# Fitting a minibinder to a Chitinophaga protein

The target was a carboxypeptidase regulatory-like domain-containing protein from Chitinophaga, possibly just one domain of it.

Target sequence: MIYQLLLTLLLLPAPPGKKVITGNIITDKPQTYSTAALQLLLKDKGKVVGKTVTDNQGNFTYSFPGSTPPQVDVLYSSLGISANAYLKTVDLTAASDTVRITLVLPAPVQQDAAGKTLCPKCNKSDETRVILNSGIAPKVTKIVEKNGKVTFSPIVGNIYYMGSCMGTTMDPGWHCNRDNIFF

Starting minibinder: NFFDELQPEKKTEEELQKIIRGASRKFAKMKFPDGSPEELEEEAKLLYAFMLAQARHLKKNRQ

A model of the two together, with the target as the first chain:
């Protein structure tokens, strides 16, 4: 009886919040970005599973209250309408109880050899779009026909329309339509 | 953009706090137009802290 109770105490489930993500945010654009008091969102497959806030030095920590997904996307909260900006995907499958990371604000924007913008998550350029924060999307694009005639047709392709005129220098400039992330 | 129009280098701390208090509530409502009063207040508190930190940072860096 007592021996079985002692074994049961030794086998109790681990306390909630064992896996921890910790680290800091840095910026290569300190004239534009502060890393203090920044709200970070943790998303698993598009669902918010955690939130934390950076301190005055850009440091942060988040303890998972229960089971941990195999990875999360880390985003920061934009001042723009409903647009949270992607920073990094964090792998949580390692055995260590603590995952230490450094985030860069904003996420670096890379270009392929043709000068097209690469998505920082999938590393492909075919679904990236420039964000347009106009209240009215342009309705037409210029077409040059084979005989040199110029016509106009509906805009397609390389623009993501947000429908808002409000913005800050902290807002993301790009969207990946494949991954549905702002960066 | 908001911080360019704010011109934090030309404002006192008291002026920044007053302007950003009002702006943080407006941004919270724009972000969550259907939010409950409690959700809006929490978002506004987070935005206030961030926006004030950003404004102080810009003021320091712009002299």
């Amino acid at each position: 009886m007592i021996y079985q109770l002692l074994l049961t105490l030794l086998l109790l489930p681990a306390p909630p919040g064992k896996k921890v993500i910790t680290g800091n945010i840095i910026t290569d654009k300190p004239q534009t970005y502060s890393t203090a008091a920044l709200q970070l969102l943790l998303k698993d497959k598009g669902k918010v599973v955690g939130k934390t806030v950076t301190d005055n030095q850009g440091n942060f920590t988040y303890s998972f209250p229960g089971s941990t997904p195999p990875q999360v996307d880390v985003l920061y909260s934009s001042l723009g309408i409903s647009a949270n900006a992607y920073l990094k995907t964090v792998d949580l499958t390692a055995a260590s109880d603590t995952v230490r990371i450094t985030l860069v604000l904003p996420a670096p924007v890379q270009q392929d050899a043709a000068g097209k913008t690469l998505c920082p998550k999938c590393n492909k350029s075919d679904e990236t779009r420039v964000i347009l924060n106009s209240g009215i999307a342009p309705k037409v694009t210029k077409i040059v026909e084979k005989n040199g005639k110029v016509t106009f047709s509906p805009i397609v392709g390389n623009i993501y329309y947000m429908g808002s005129c409000m913005g800050t220098t902290m807002d993301p400039g790009w969207h990946c339509n494949r991954d549905n992330i702002f960066f | 953009n908001f911080f360019d129009e704010l011109q934090p280098e030309k404002k006192t701390e008291e002026e920044l706090q007053k302007i950003i208090r009002g702006a943080s509530r407006k941004f919270a409502k724009m972000k969550f137009p259907d939010g409950s009063p409690e959700e809006l207040e929490e978002e506004a508190k987070l935005l206030y802290a961030f926006m004030l930190a950003q404004a102080r940072h810009l003021k320091k860096n712009r002299q």

All structures here were generated by a model, and every effect on binding was predicted from those structures rather than measured.

## Step 1: E43F + A53M

The calculation strongly disfavored E43F + A53M. In the binder's third helix, Glu43 had only grazed the target's Gln39 and Ser77, while Ala53 had rested against the target's Ala36. With both enlarged, no reliable binding pose emerged. Methionine may have crowded a spot suited to alanine, but either substitution could have been responsible.

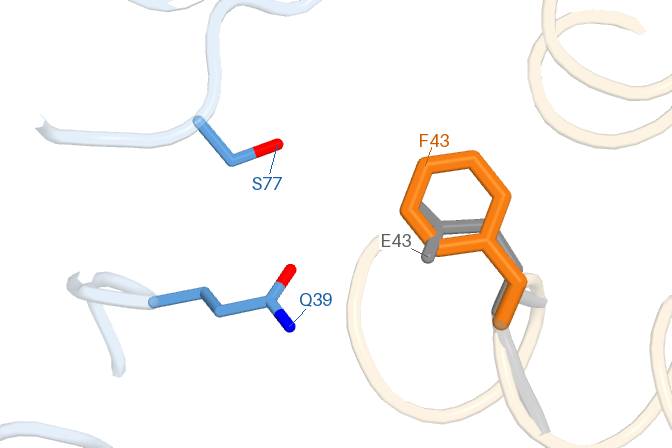
E43F laid onto the earlier pose near target Gln39 and Ser77, with the old side chain in gray, the new one in orange and target residues in blue. In every panel, a dashed line is a polar contact in that particular model; only those that persist from model to model count as bonds in the text.

## Step 2: N1Y + M30I + M51S

N1Y + M30I + M51S was heavily disfavored. The binder's Asn1 had lain against target Thr168, Met30 in the second helix against Ile81 and Met166, and Met51 in the third against Leu79. The variant could not be placed with confidence. Trading Met51 for a small, polar serine plausibly removed hydrophobic contact, although its effect was not isolated.

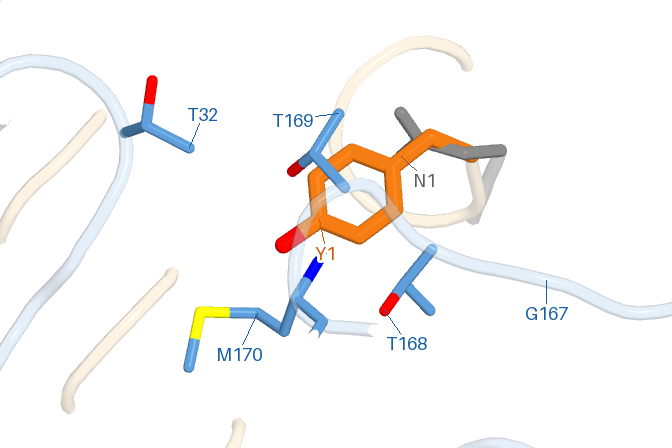
N1Y overlaid on the earlier pose, near target Gly167, Thr168 and Thr169.

## Step 3: Q54A

On its own, Q54A was strongly disfavored by the calculation. From the third helix, Gln54 had hydrogen-bonded to the backbone of target Thr32 and Ser34. Alanine has neither the reach nor the amide for this, and the model no longer found a convincing pose. Gln54 therefore appeared to anchor the helix to this target loop.

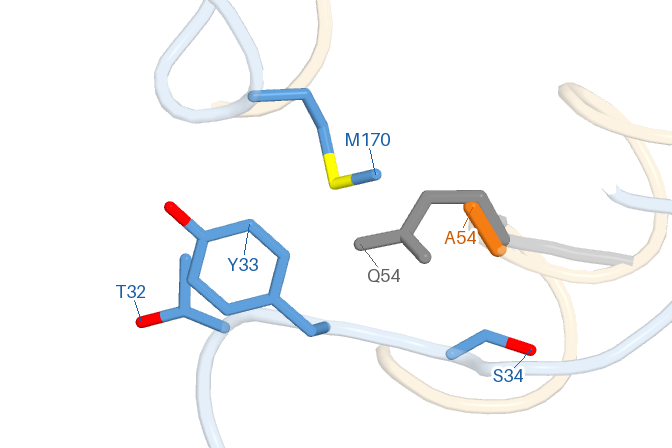
Q54A superimposed on the earlier pose, beside target Thr32, Tyr33 and Ser34.

## Step 4: K31Q

The calculation disfavored K31Q. Lys31, in the second helix, had hydrogen-bonded to target Ser77 and shared a backbone hydrogen bond with Ser82, whereas glutamine merely brushed Ile81. The binder's Asn61 also lost its bond to the backbone of target Pro30, though Gln54 gained one to Thr169. Lysine's length and charged tip probably suited the oxygen atoms of this serine-rich loop better.

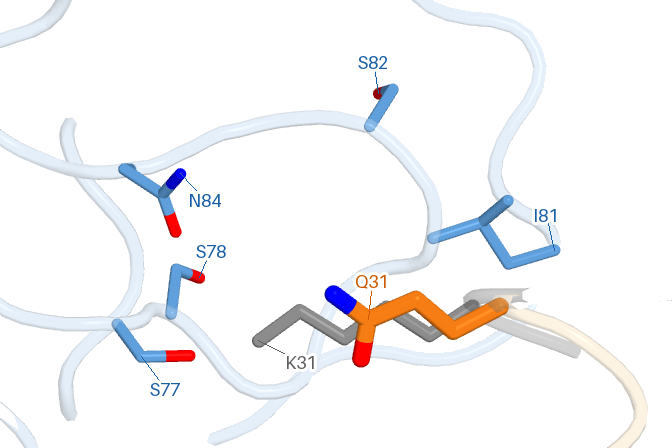
K31Q beside target Ser77, Ser78, Ile81 and Ser82.

## Step 5: E43K + L58Y + N61E

E43K + L58Y + N61E, all in the third helix, was disfavored by a wide margin. Glu43 had made little contact, Leu58 had skimmed target Gln31 and Thr32, and Asn61 had bonded to the backbone of Pro30. The variant had no dependable pose. Glutamate cannot donate a hydrogen bond to a backbone carbonyl as asparagine can, which offered one possible explanation.

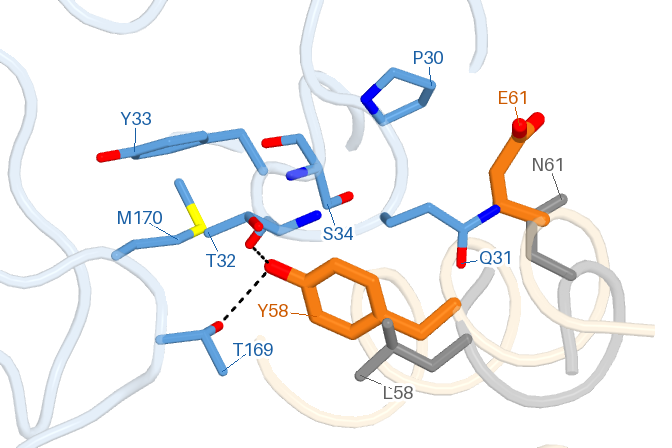
L58Y and N61E near target Pro30, Gln31 and Thr32.

## Step 6: N1D

N1D was favored by the calculation and became the working design. At the binder's N-terminus, aspartate kept asparagine's contact with target Thr168 and added a hydrogen bond to the backbone of Thr169. The two side chains are similar in size, but a carboxylate is a stronger acceptor for a backbone NH, which may explain the gain. Meanwhile, the binder's Gln54 shifted its packing from Ser34 to Met170.

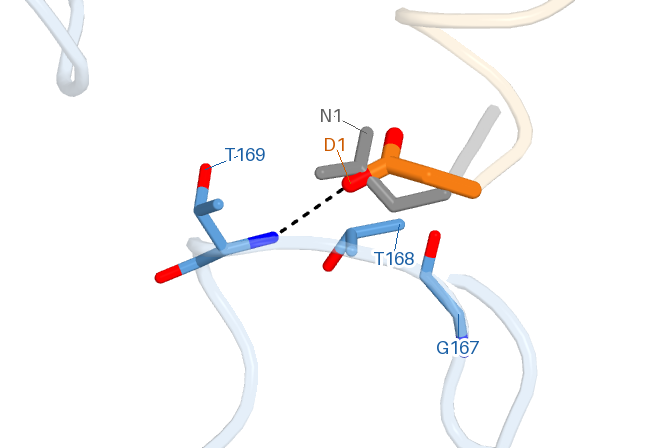
N1D next to target Gly167, Thr168 and Thr169.

## Step 7: F2Y + F50E

The calculation favored F2Y + F50E, and both substitutions were carried forward. In the first helix, Tyr2 retained the backbone-to-backbone bond with target Gly167 and added packing against Met166. In the third, Glu50 gave up phenylalanine's contact with target Met170 but still lay against Ala37, Leu38 and Leu79, and it now touched and hydrogen-bonded to Tyr76. Glutamate's carbon stem apparently served the nonpolar surface while its tip found a polar partner.

Elsewhere, the binder's Glu43 and Leu46 engaged target Gln39, and Asn61 bonded to the backbone of Gln31. Neither substitution could be credited alone.

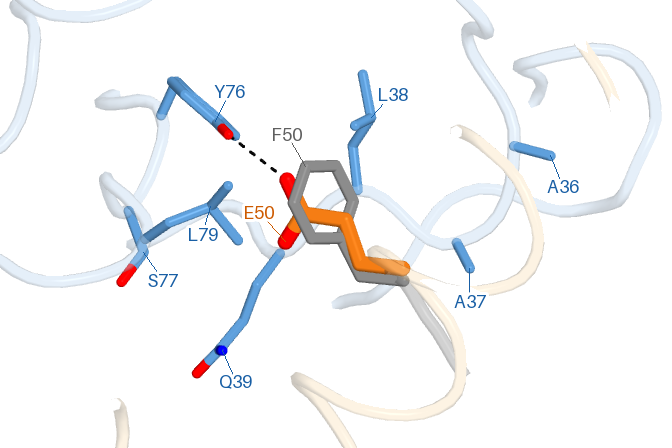
F50E among target Ala37, Leu38, Tyr76 and Leu79.

## Step 8: E50T + M51V

E50T + M51V was sharply disfavored. Thr50 bonded to the backbone of target Ala37 and touched Leu38, but no longer reached Tyr76 or Leu79. Val51 still met Leu79, yet the binder lost contacts from Phe27 to Gly80, Glu43 to Gln39 and Asn61 to Gln31. Both new residues are shorter and beta-branched, so they may have reduced the third helix's reach and its stability.

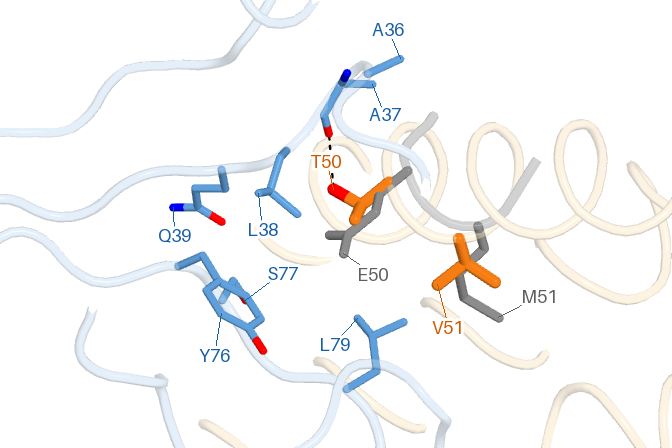
E50T and M51V facing target Ala37, Leu38, Tyr76 and Leu79.

## Step 9: Q7G

The calculation was essentially indifferent to Q7G, and the working design kept Gln7. Neither residue made lasting contact with the target from this binder loop, consistent with a tolerant position.

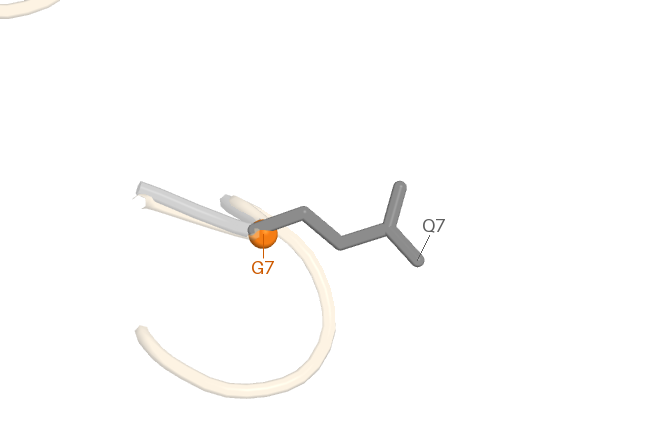
Q7G, with no target residue close enough to be drawn.

## Step 10: D1R + L46E + H57V

D1R + L46E + H57V was strongly disfavored. Asp1 had sat against target Thr168, and Leu46 against Gln39. His57, late in the third helix, had bonded to the backbone of Pro30 and Tyr33 while packing against Tyr33 and Ser34. No trustworthy pose remained. Valine's side chain cannot form those bonds, but the charge reversal at position 1 or the new charge at 46 could also have mattered.

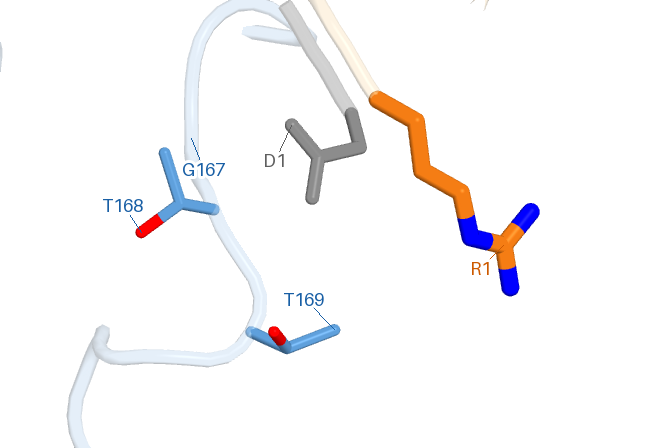
D1R placed on the earlier pose, near target Gly167, Thr168 and Thr169.

## Step 11: A49P

The calculation heavily disfavored A49P. Both alanine and proline only grazed target Ala37, so that contact did not explain the result. Proline lacks the backbone NH a helix needs and probably distorted the third helix. Farther away, the binder's Lys31 lost its hydrogen bond to the backbone of target Ser78.

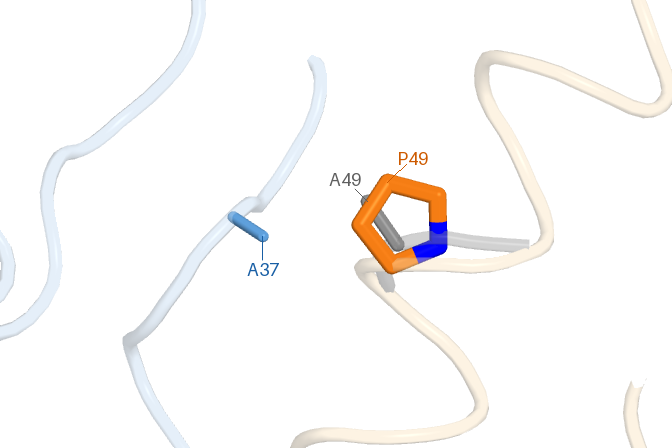
A49P beside target Ala37.

## Step 12: E50F + A53V + Q54R

E50F + A53V + Q54R was also strongly disfavored, leaving the binder's placement uncertain. It replaced Glu50, the partner of target Tyr76, enlarged Ala53 beside Ala36, and removed the Gln54 amide that bonded to Thr32 and Ser34. Phe50 had been compatible with a pose in the starting design, so suspicion fell more on the other two substitutions.

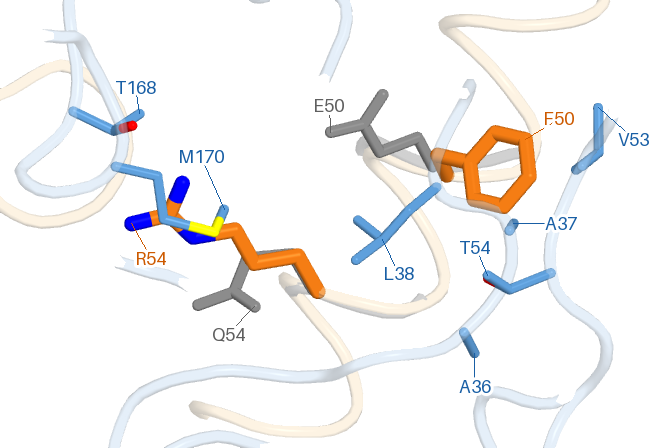
E50F and Q54R laid onto the earlier pose, near the target's Ala36, Ala37, Leu38 and Met170.

## Step 13: D1S + M51E

The calculation disfavored D1S + M51E by a large margin. Ser1 only skimmed target residues Gly167 to Thr169, where aspartate had packed against Thr168. Glu51 still touched Leu79, but brought a charge next to that hydrophobic side chain, and the binder's Phe27 lost contact with Gly80. Either the looser N-terminus or the poorly matched charge could have been costly.

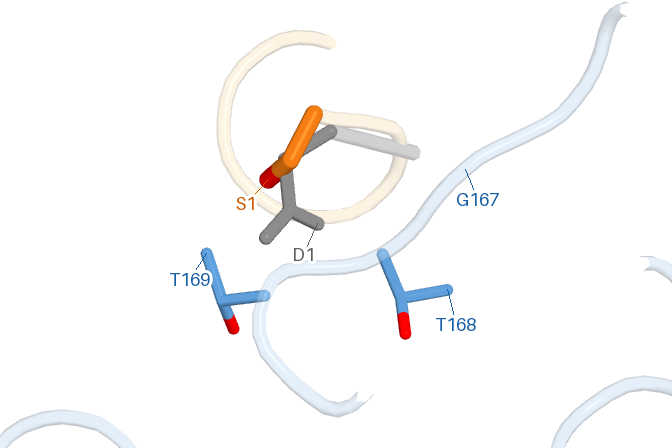
D1S alongside target Gly167, Thr168 and Thr169.

## Step 14: K31A + N61K

K31A + N61K was strongly disfavored, and the model could not settle on a pose. Lys31 had bonded to target Ser77 and the backbone of Ser78, while Asn61 had lain against Gln31 and bonded to its backbone. Losing Lys31 probably contributed, as in step 4, though N61K may have added to the damage.

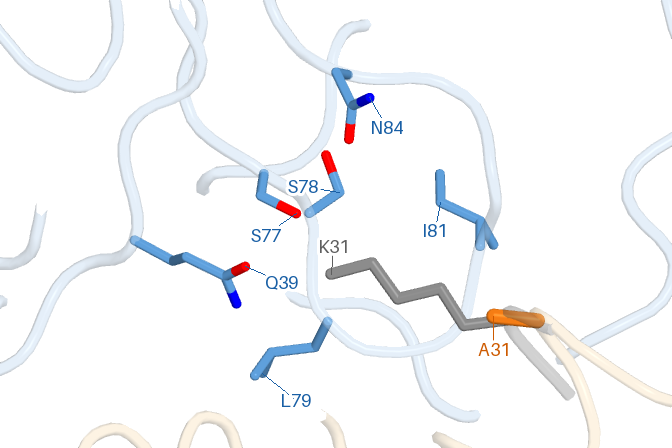
K31A overlaid on the earlier pose, near target Ser77 and Ser78.

## Step 15: Q7G + M30K + F32L

The calculation favored Q7G + M30K + F32L, and all three entered the working design. Binder loop positions 7 and 32 had no persistent target contact before or after. At position 30, methionine's packing against target Met166 gave way to lysine's faint touch on Ile81. These contacts did not account for the gain. Since Q7G alone had been neutral, M30K, F32L or the combination was the likelier source.

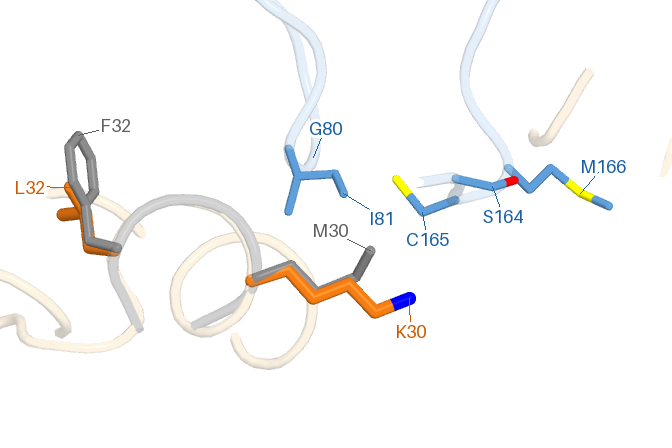
M30K and F32L, with target Gly80, Ile81 and Met166 nearby.

## The final design

The best design combined N1D + F2Y + Q7G + M30K + F32L + F50E. It had a confidently modelled interface and was strongly favored over the start.

Final sequence: DYFDELGPEKKTEEELQKIIRGASRKFAKKKLPDGSPEELEEEAKLLYAEMLAQARHLKKNRQ

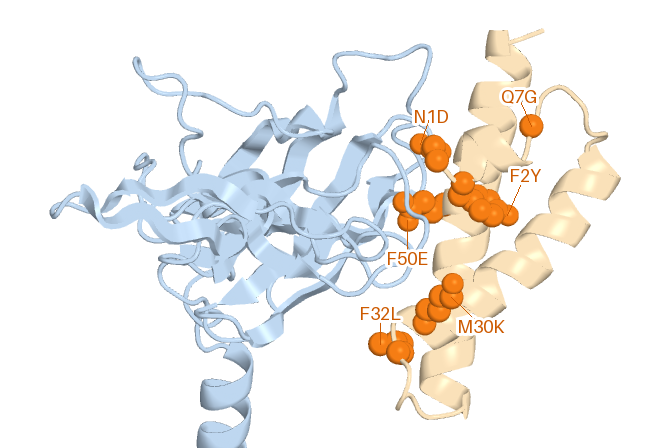
The final complex, with the target in pale blue, the binder in pale orange and side chains that differ from the start as orange spheres.

## What this target wants from a binder

The predictions favored polar side chains able to reach the target's loops. Single substitutions gave the clearest support: Gln54 for the backbone of target Thr32 and Ser34, Lys31 for Ser77 and Ser78, and Asp1 for Thr168 and Thr169. The binder's His57 and Asn61 added bonds along the loop from Pro30 to Tyr33, but were only changed alongside other residues.

Around target Leu79, the favored design placed hydrophobic Phe3, Leu47 and Met51, with Phe27 against neighboring Gly80. Glu50 combined packing there with a bond to target Tyr76. Tyr2 paired with the backbone of target Gly167, while Glu43 bonded to Gln39 and formed a salt bridge with the target's Lys51.

The calculation argued against proline within the third helix and against shortening Lys31 or Gln54. More tentatively, because the evidence came from combined substitutions, it favored keeping binder position 53 small and position 51 long and nonpolar.